A minibinder against a PKD domain-containing protein

We started from a 65-residue minibinder, modelled against a PKD domain-containing protein from Galactobacter valiniphilus.

The target was: MASLPIPASALRSQLNGFSLRNANTNIYADGSSHTLNTTILGQSVTITVTPVRYDFGYGDGTSKTTSTPGGPLKDDGFETPTTTGHVYKETGKYSITLTTHYAGTFSVNGGPAQTIPGTATVNSTPMPLQIWRTKHYQVQAACTPGSTAPGCVPPGG

The starting binder was: MKKYYKLELENDGEPDVYSAVVKTDKKEIKKIYKLMLKYIKKGSDFKITPNGYELEIFKFKKKKK

A model of the two together, with the target as the first chain:
Amino acid sequence: MASLPIPASALRSQLNGFSLRNANTNIYADGSSHTLNTTILGQSVTITVTPVRYDFGYGDGTSKTTSTPGGPLKDDGFETPTTTGHVYKETGKYSITLTTHYAGTFSVNGGPAQTIPGTATVNSTPMPLQIWRTKHYQVQAACTPGSTAPGCVPPGG
Amino acid sequence: MKKYYKLELENDGEPDVYSAVVKTDKKEIKKIYKLMLKYIKKGSDFKITPNGYELEIFKFKKKKK
């Protein structure tokens, strides 16, 4: 199992690498079976591997193990908890990790599938994620030269 | 009732702040922030169209304290 050339699952986030602190951040993966065909001792061998466990690392010292890869939402997801998602309490740059565990079967010359003992693990490319915060306040007008309104946009900005 | 608001989007790990001044209802501010966040990857000044009007978002550096 451990030596099989299994493609890594792809990590995804709902807003493609950006979210807000104290909001739900939907993090998920593609999770698909793979079929490998090879010849061993003159025999045609078909190997099928299926994901059975996902270990998400959220980059803030927390982690979660799931049996589902999750999936995308139709909106930003800030108000939608998901099985594979996370809520960050601090702004920052985080590196999200994923280890996918595969169970496998094989068949010889189109014969019945047999279980391969054990599992294989495959690490995904870490996914960067930036967590931002918002701040707003009322001002009297758009910034003008000499304005004292807080938060005027600088010239050229 | 529409009023002028200064909106800022900050990250403590970044020196940059993204900001706009917009005349809008307070209830629309959340929608504007969602659009700002969606397009922040450009890394420079950019424009968004919340409710059909064009709003320019400016990048500037945080002041050191």

The binder laid its first strand alongside a target strand, with Y4, K6, E8 and E10 making backbone hydrogen bonds to the target's V139, Y137, K135 and R133. The following loop reached target T91, G92 and K93, while the binder's helix covered target F18, L20, F78 and W132, next to the acidic D76 and E79. Every structure and binding outcome here was computed rather than measured. Each mutant was built on the best design so far, the incumbent, and compared with it.

The first mutant combined K34R, K41H and F60R. In the helix, K34 had touched target F78 and formed a salt bridge with D76, and K41 had rested on target F18. F60, in the fourth strand, had no lasting contact. The predicted binding call was a gain, and this became the incumbent. R34 lay against target L15 and D76, H41 stayed on F18, and R60 only grazed G146. The contacts did not reveal which swap helped.

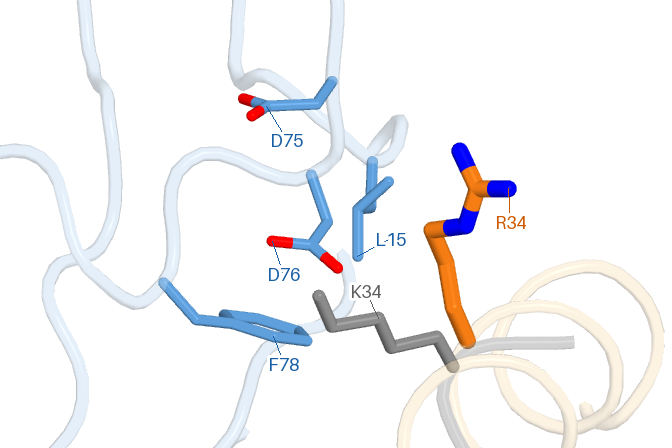
K34R, with the old side chain in gray, the new one in orange, and target L15, D75, D76 and F78 in blue. Here and below, any dashes link polar atoms that lie close in one sampled model; the text follows the consensus of the predictions, so the two can differ.

Next came F58Y, in the fourth strand, where the phenylalanine leaned on target P145. The variant was expected to bind about as well as the incumbent, which stayed. Tyrosine kept the contact, suggesting that the ring sufficed and the hydroxyl added little.

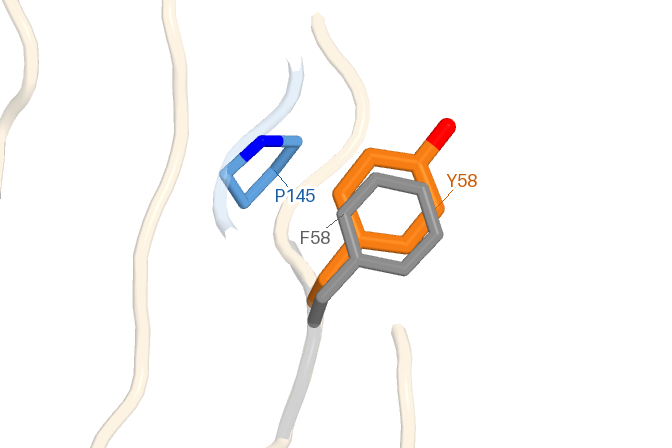
F58Y beside target P145.

Then we had N11I, D12N and A20V. In the loop, N11 had hydrogen-bonded to the backbone of target G92 and I131, and D12 had bonded to target T91 and paired with R133. A20, in the second strand, had brushed target P145. The prediction came out worse, so we kept the incumbent. I11 touched more of the target but lost the hydrogen bonds, N12 held T91 without the salt bridge, and V20 made no regular contact. Losing those polar links was the likely cost.

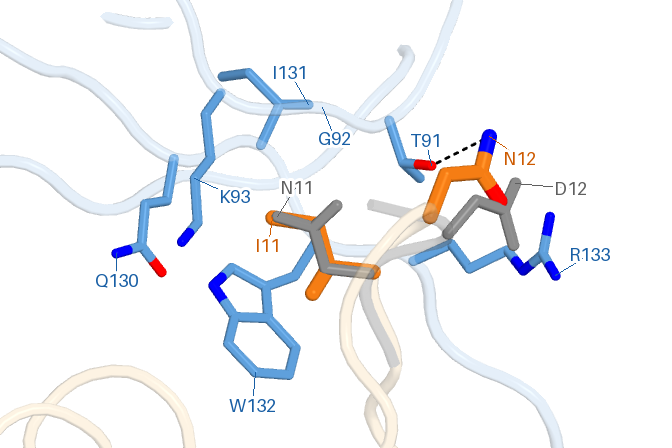
N11I and D12N among target T91, G92, K93 and Q130 through R133.

K6F replaced a first-strand lysine that touched target Y137, V139 and P145 and hydrogen-bonded to the P145 backbone. Honestly, the prediction looked like a wash, and the incumbent stood. F6 retained only Y137, including the backbone pairing, so the lysine's longer reach seemed dispensable.

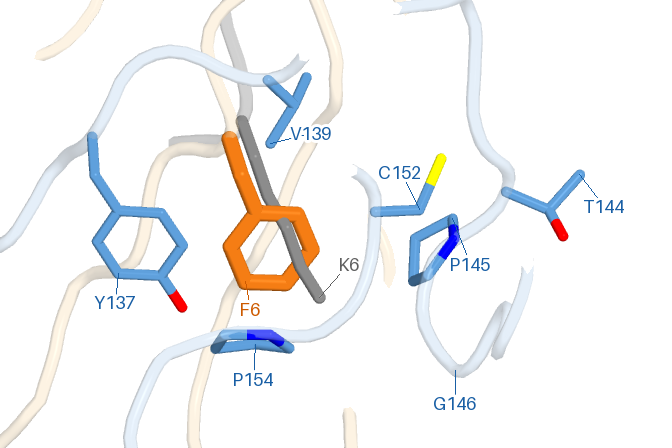
K6F near target Y137, V139 and P145.

L9Y, V21F and I40W put aromatic rings in the first strand, second strand and helix. L9 had touched target W132, V21 target C143 and P145, and I40 target F18 and W132. This set was predicted to underperform the incumbent badly and was dropped. Y9 reached target W132 and T134, but F21 merely skimmed G151 and W40 lost its partners. The rings may have been too bulky, though no single one could be blamed.

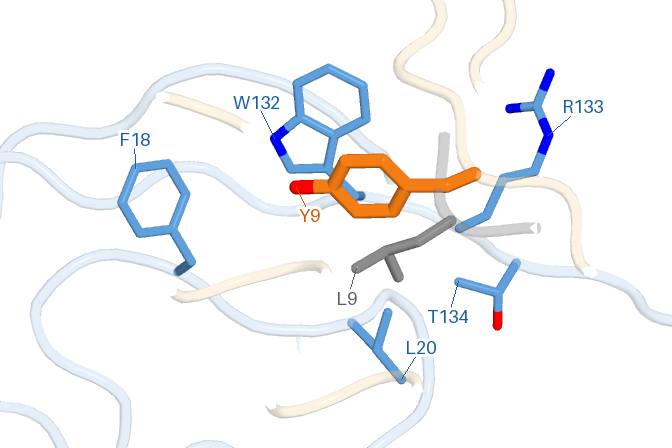
L9Y near target F18, L20, W132 and T134.

L9F came with E10D, changing the leucine on target W132 and the neighboring glutamate that formed a salt bridge with target R133. The computed call was a large loss, so neither was kept. F9 touched W132 and T134, and D10 preserved both the bridge and the backbone pairing. The contacts offered no explanation, although a rigid ring or a shortened acid might have strained the fit.

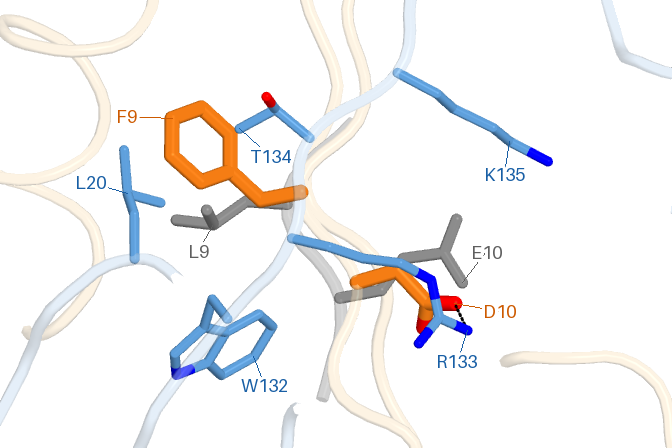
L9F and E10D beside target W132, R133, T134 and K135.

We then combined V21M, F58Y and R60L. V21 had met target C143 and P145, F58 had also met P145, and R60 had grazed target G146. The variant was expected to bind much like the incumbent and did not replace it. M21 shifted to target V139, Y58 just brushed S147, and L60 had no settled partner. This edge of the interface appeared forgiving.

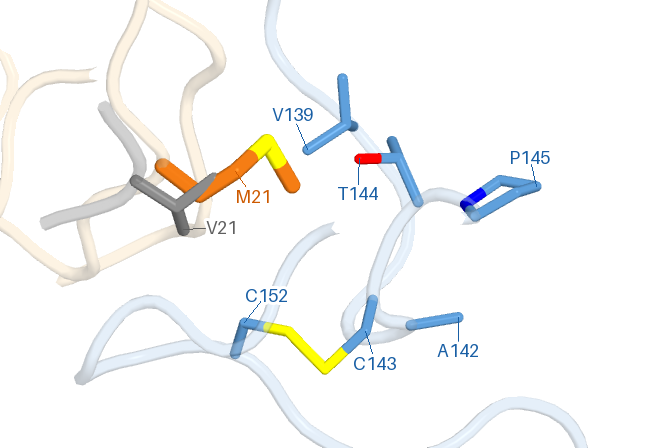
V21M near target V139, C143 and P145.

Y5F, L7H and L9P all fell in the first strand, whose original residues touched target Q138, H136 and W132, respectively. The modelled result was far worse, and we left these swaps behind. No reliable bound arrangement emerged, so new contacts could not be read. Proline lacks a backbone NH and fits strands poorly, making it a plausible but unproven culprit.

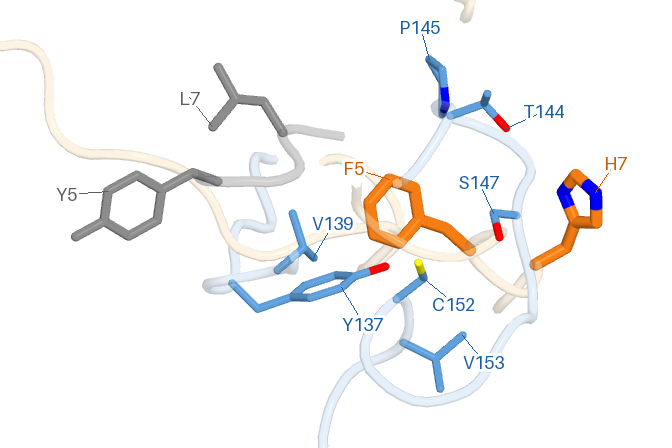
Y5F and L7H, laid onto the earlier design's pose, with target Y137, V139 and P145.

Y5M changed only that tyrosine on target Q138. In the prediction it looked like a draw, leaving the incumbent in place. Methionine stretched along target H136, Y137 and Q138, so an aromatic ring was apparently unnecessary here.

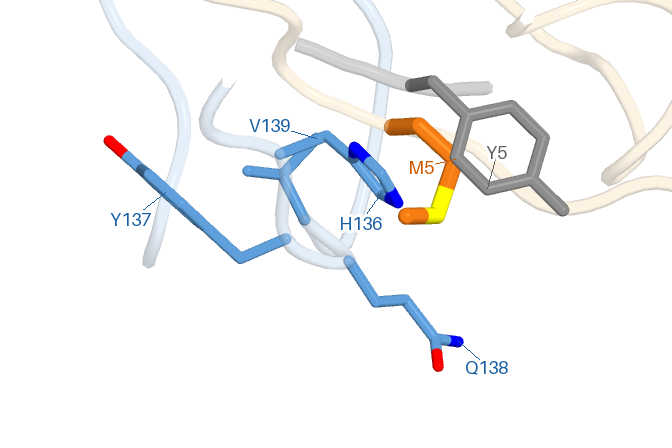
Y5M along target H136 through V139.

D16E and K30Q altered a second-strand aspartate at the fringe of target W132 and a helix lysine paired with target E79. Their predicted standing matched the incumbent's, so nothing was carried forward. E16 remained peripheral and Q30 gave up the salt bridge, which suggested that this bridge contributed little.

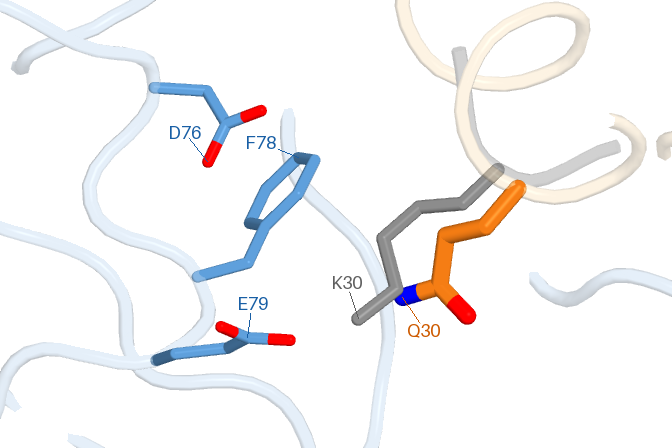
K30Q near target D76, F78 and E79.

L37I changed the helix leucine nestled among target F18, L20, F78 and W132. The predicted call was a gain, giving us a new incumbent. Isoleucine kept those neighbors and added target S19, while the binder's R34 picked up F78 and a salt bridge with E79. Branching closer to the backbone probably suited this hydrophobic patch, and may have helped seat the helix.

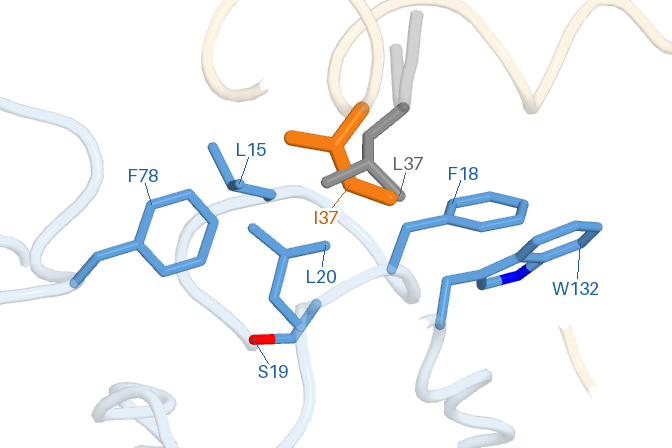
L37I among target F18, S19, L20, F78 and W132.

Next were E8M, K26P and Y33M. In the strand, E8 had paired with the backbone of target K135 and hydrogen-bonded to Y137. In the helix, K26 had brushed target H136, while Y33 had touched T134 and H136 and bonded to the K135 backbone. The variant was expected to bind far less tightly and was set aside. M8 kept the pairing but lost the Y137 bond, M33 lay on T134 and K135 without a hydrogen bond, and P26 had no stable contact. Either the missing bonds or a proline in the helix could have been responsible.

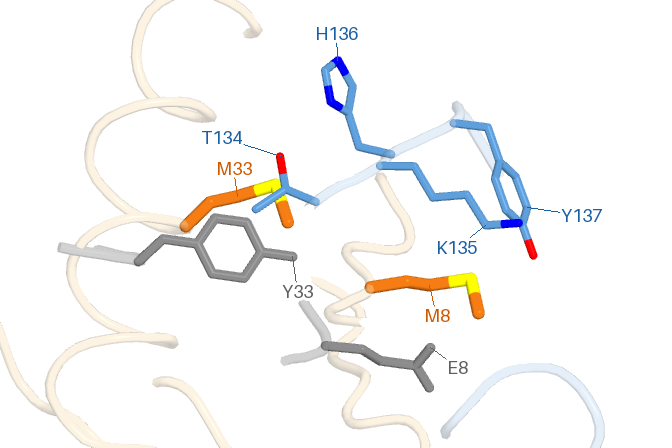
E8M and Y33M beside target T134 through Y137.

K6R and L9E changed the strand lysine on target Y137 and the leucine now touching target W132 and T134. The prediction was much worse, and the incumbent survived. R6 added a hydrogen bond to the backbone of target G151, while E9 kept the leucine's neighbors. Placing a charge in that greasy spot seemed the likelier problem, since position 6 had tolerated phenylalanine.

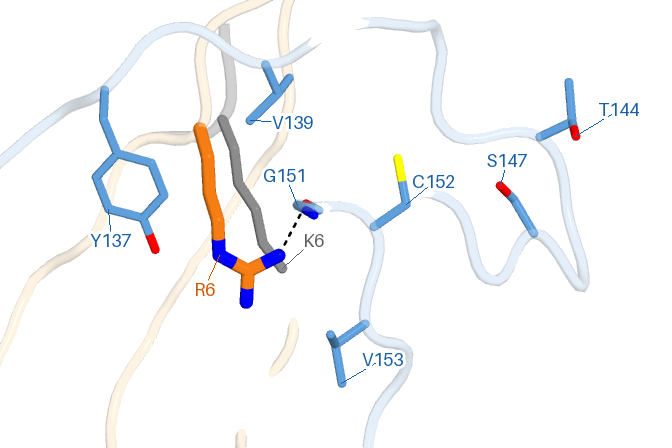
K6R near target Y137, G151 and C152.

Y33Q and K63E replaced the helix tyrosine on target T134 and H136 and a tail lysine touching target T148. Frankly, the computed result looked like a tie, so we stayed with the incumbent. E63 lost its contact, but Q33 kept T134 and the hydrogen bond to the target's K135 backbone. That bond may have mattered more than the ring.

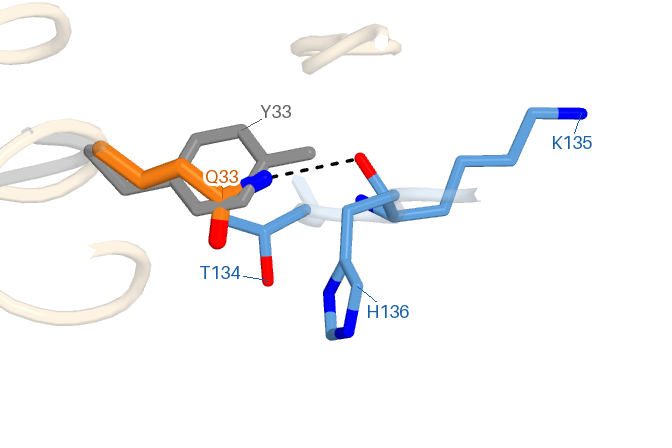
Y33Q beside target T134, K135 and H136.

G13A and I40A changed a loop glycine with no regular partner and the helix isoleucine on target F18 and W132. The pair was predicted to outperform the incumbent and took its place. A13 met target G92 and K93, A40 kept only F18, and the binder's H41 gained target N16. Alanine may have steadied the loop or let the helix settle closer; the two effects were not separated.

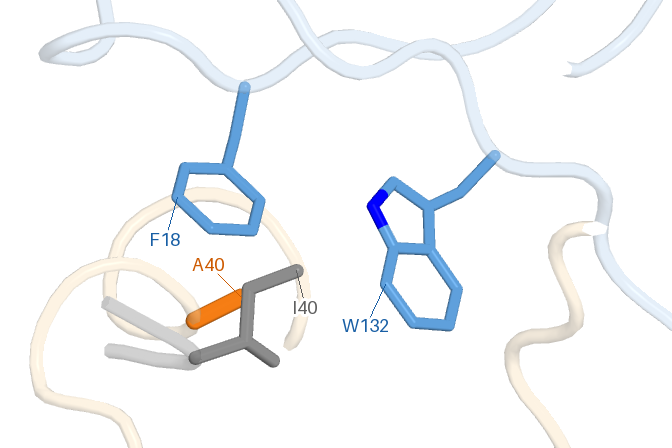
I40A beside target F18 and W132.

R34Q replaced the helix arginine that rested on target F78 and formed salt bridges with D76 and E79. The predicted call was a heavy loss, so the arginine stayed. Glutamine managed only a hydrogen bond to D76. This isolated swap pointed to a need for positive charge facing the acidic loop.

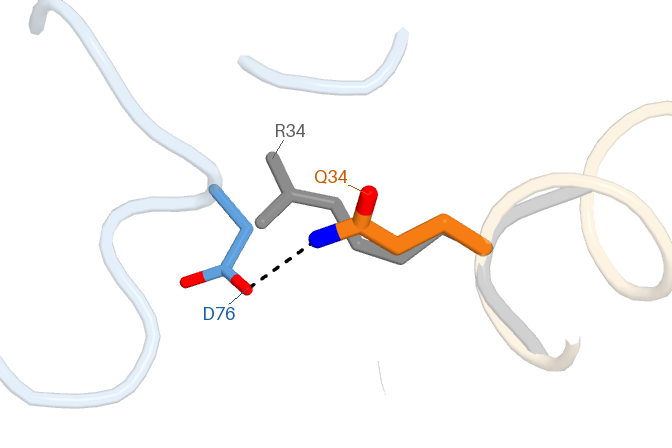
R34Q near target D76, with the old binder laid onto the new pose.

H41R changed the helix histidine lying against target N16 and F18. The variant was expected to bind much less tightly and was discarded. Arginine kept F18 and even hydrogen-bonded to the backbone of target L15 and N16, although the binder's E10 lost its salt bridge to target K135. The local contacts did not explain the drop; perhaps a compact ring fitted better than a long, charged chain.

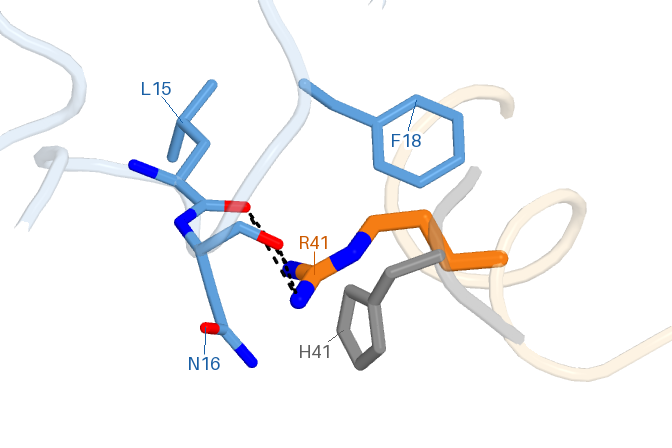
H41R beside target L15, N16 and F18.

E8V came with R34Q, changing the strand glutamate paired with target K135 and the arginine bridging target D76 and E79. Again the prediction was far worse, and the incumbent remained. V8 kept the backbone pairing, while Q34 touched D76 and F78 without salt bridges. Since R34Q alone had been so costly, we learned only that valine did not rescue it.

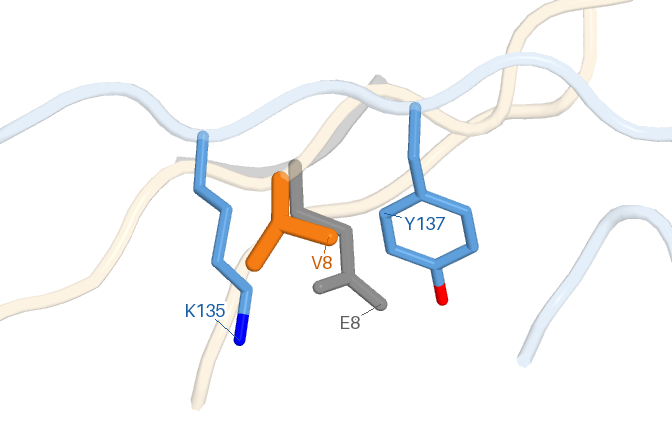
E8V beside target K135 and Y137.

The overall best design therefore carried G13A, K34R, L37I, I40A, K41H and F60R. It was predicted to bind far better than the start, with a confidently modelled interface.

Its sequence was: MKKYYKLELENDAEPDVYSAVVKTDKKEIKKIYRLMIKYAHKGSDFKITPNGYELEIFKRKKKKK

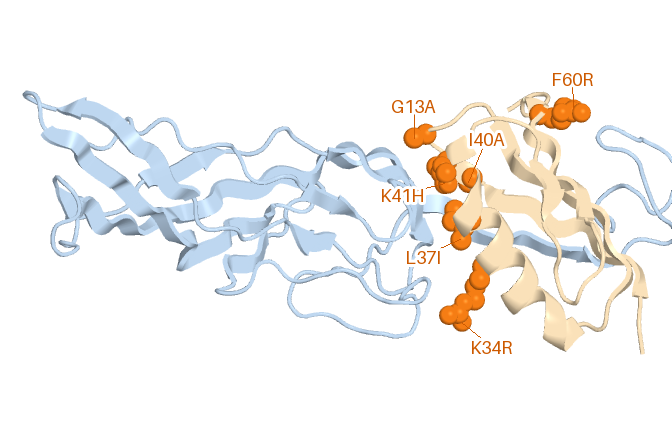
The final complex, with the target in pale blue, the binder in pale orange, and side chains changed from the start as orange spheres.

So what did this target want? The predictions favored a binder strand paired with target R133 through V139, and a helix covering the patch around target F18 and W132. On the binder, they favored isoleucine at 37 for that patch, arginine at 34 for target D76 and E79, and histidine over arginine at 41. Small alanines at 13 and 40 were favored as a pair.

With less certainty, because the swaps came in groups, the predictions favored leucine at binder position 9, glutamate at 10, the polar N11 and D12, and a hydrogen-bond donor at 33. Binder positions 5, 6, 30 and 58 left room for change. The clearest things to avoid were glutamine at 34 and arginine at 41, followed by rings or charge at 9, tryptophan at 40, and proline in the strand or helix. Extra contacts alone did not guarantee better predicted binding.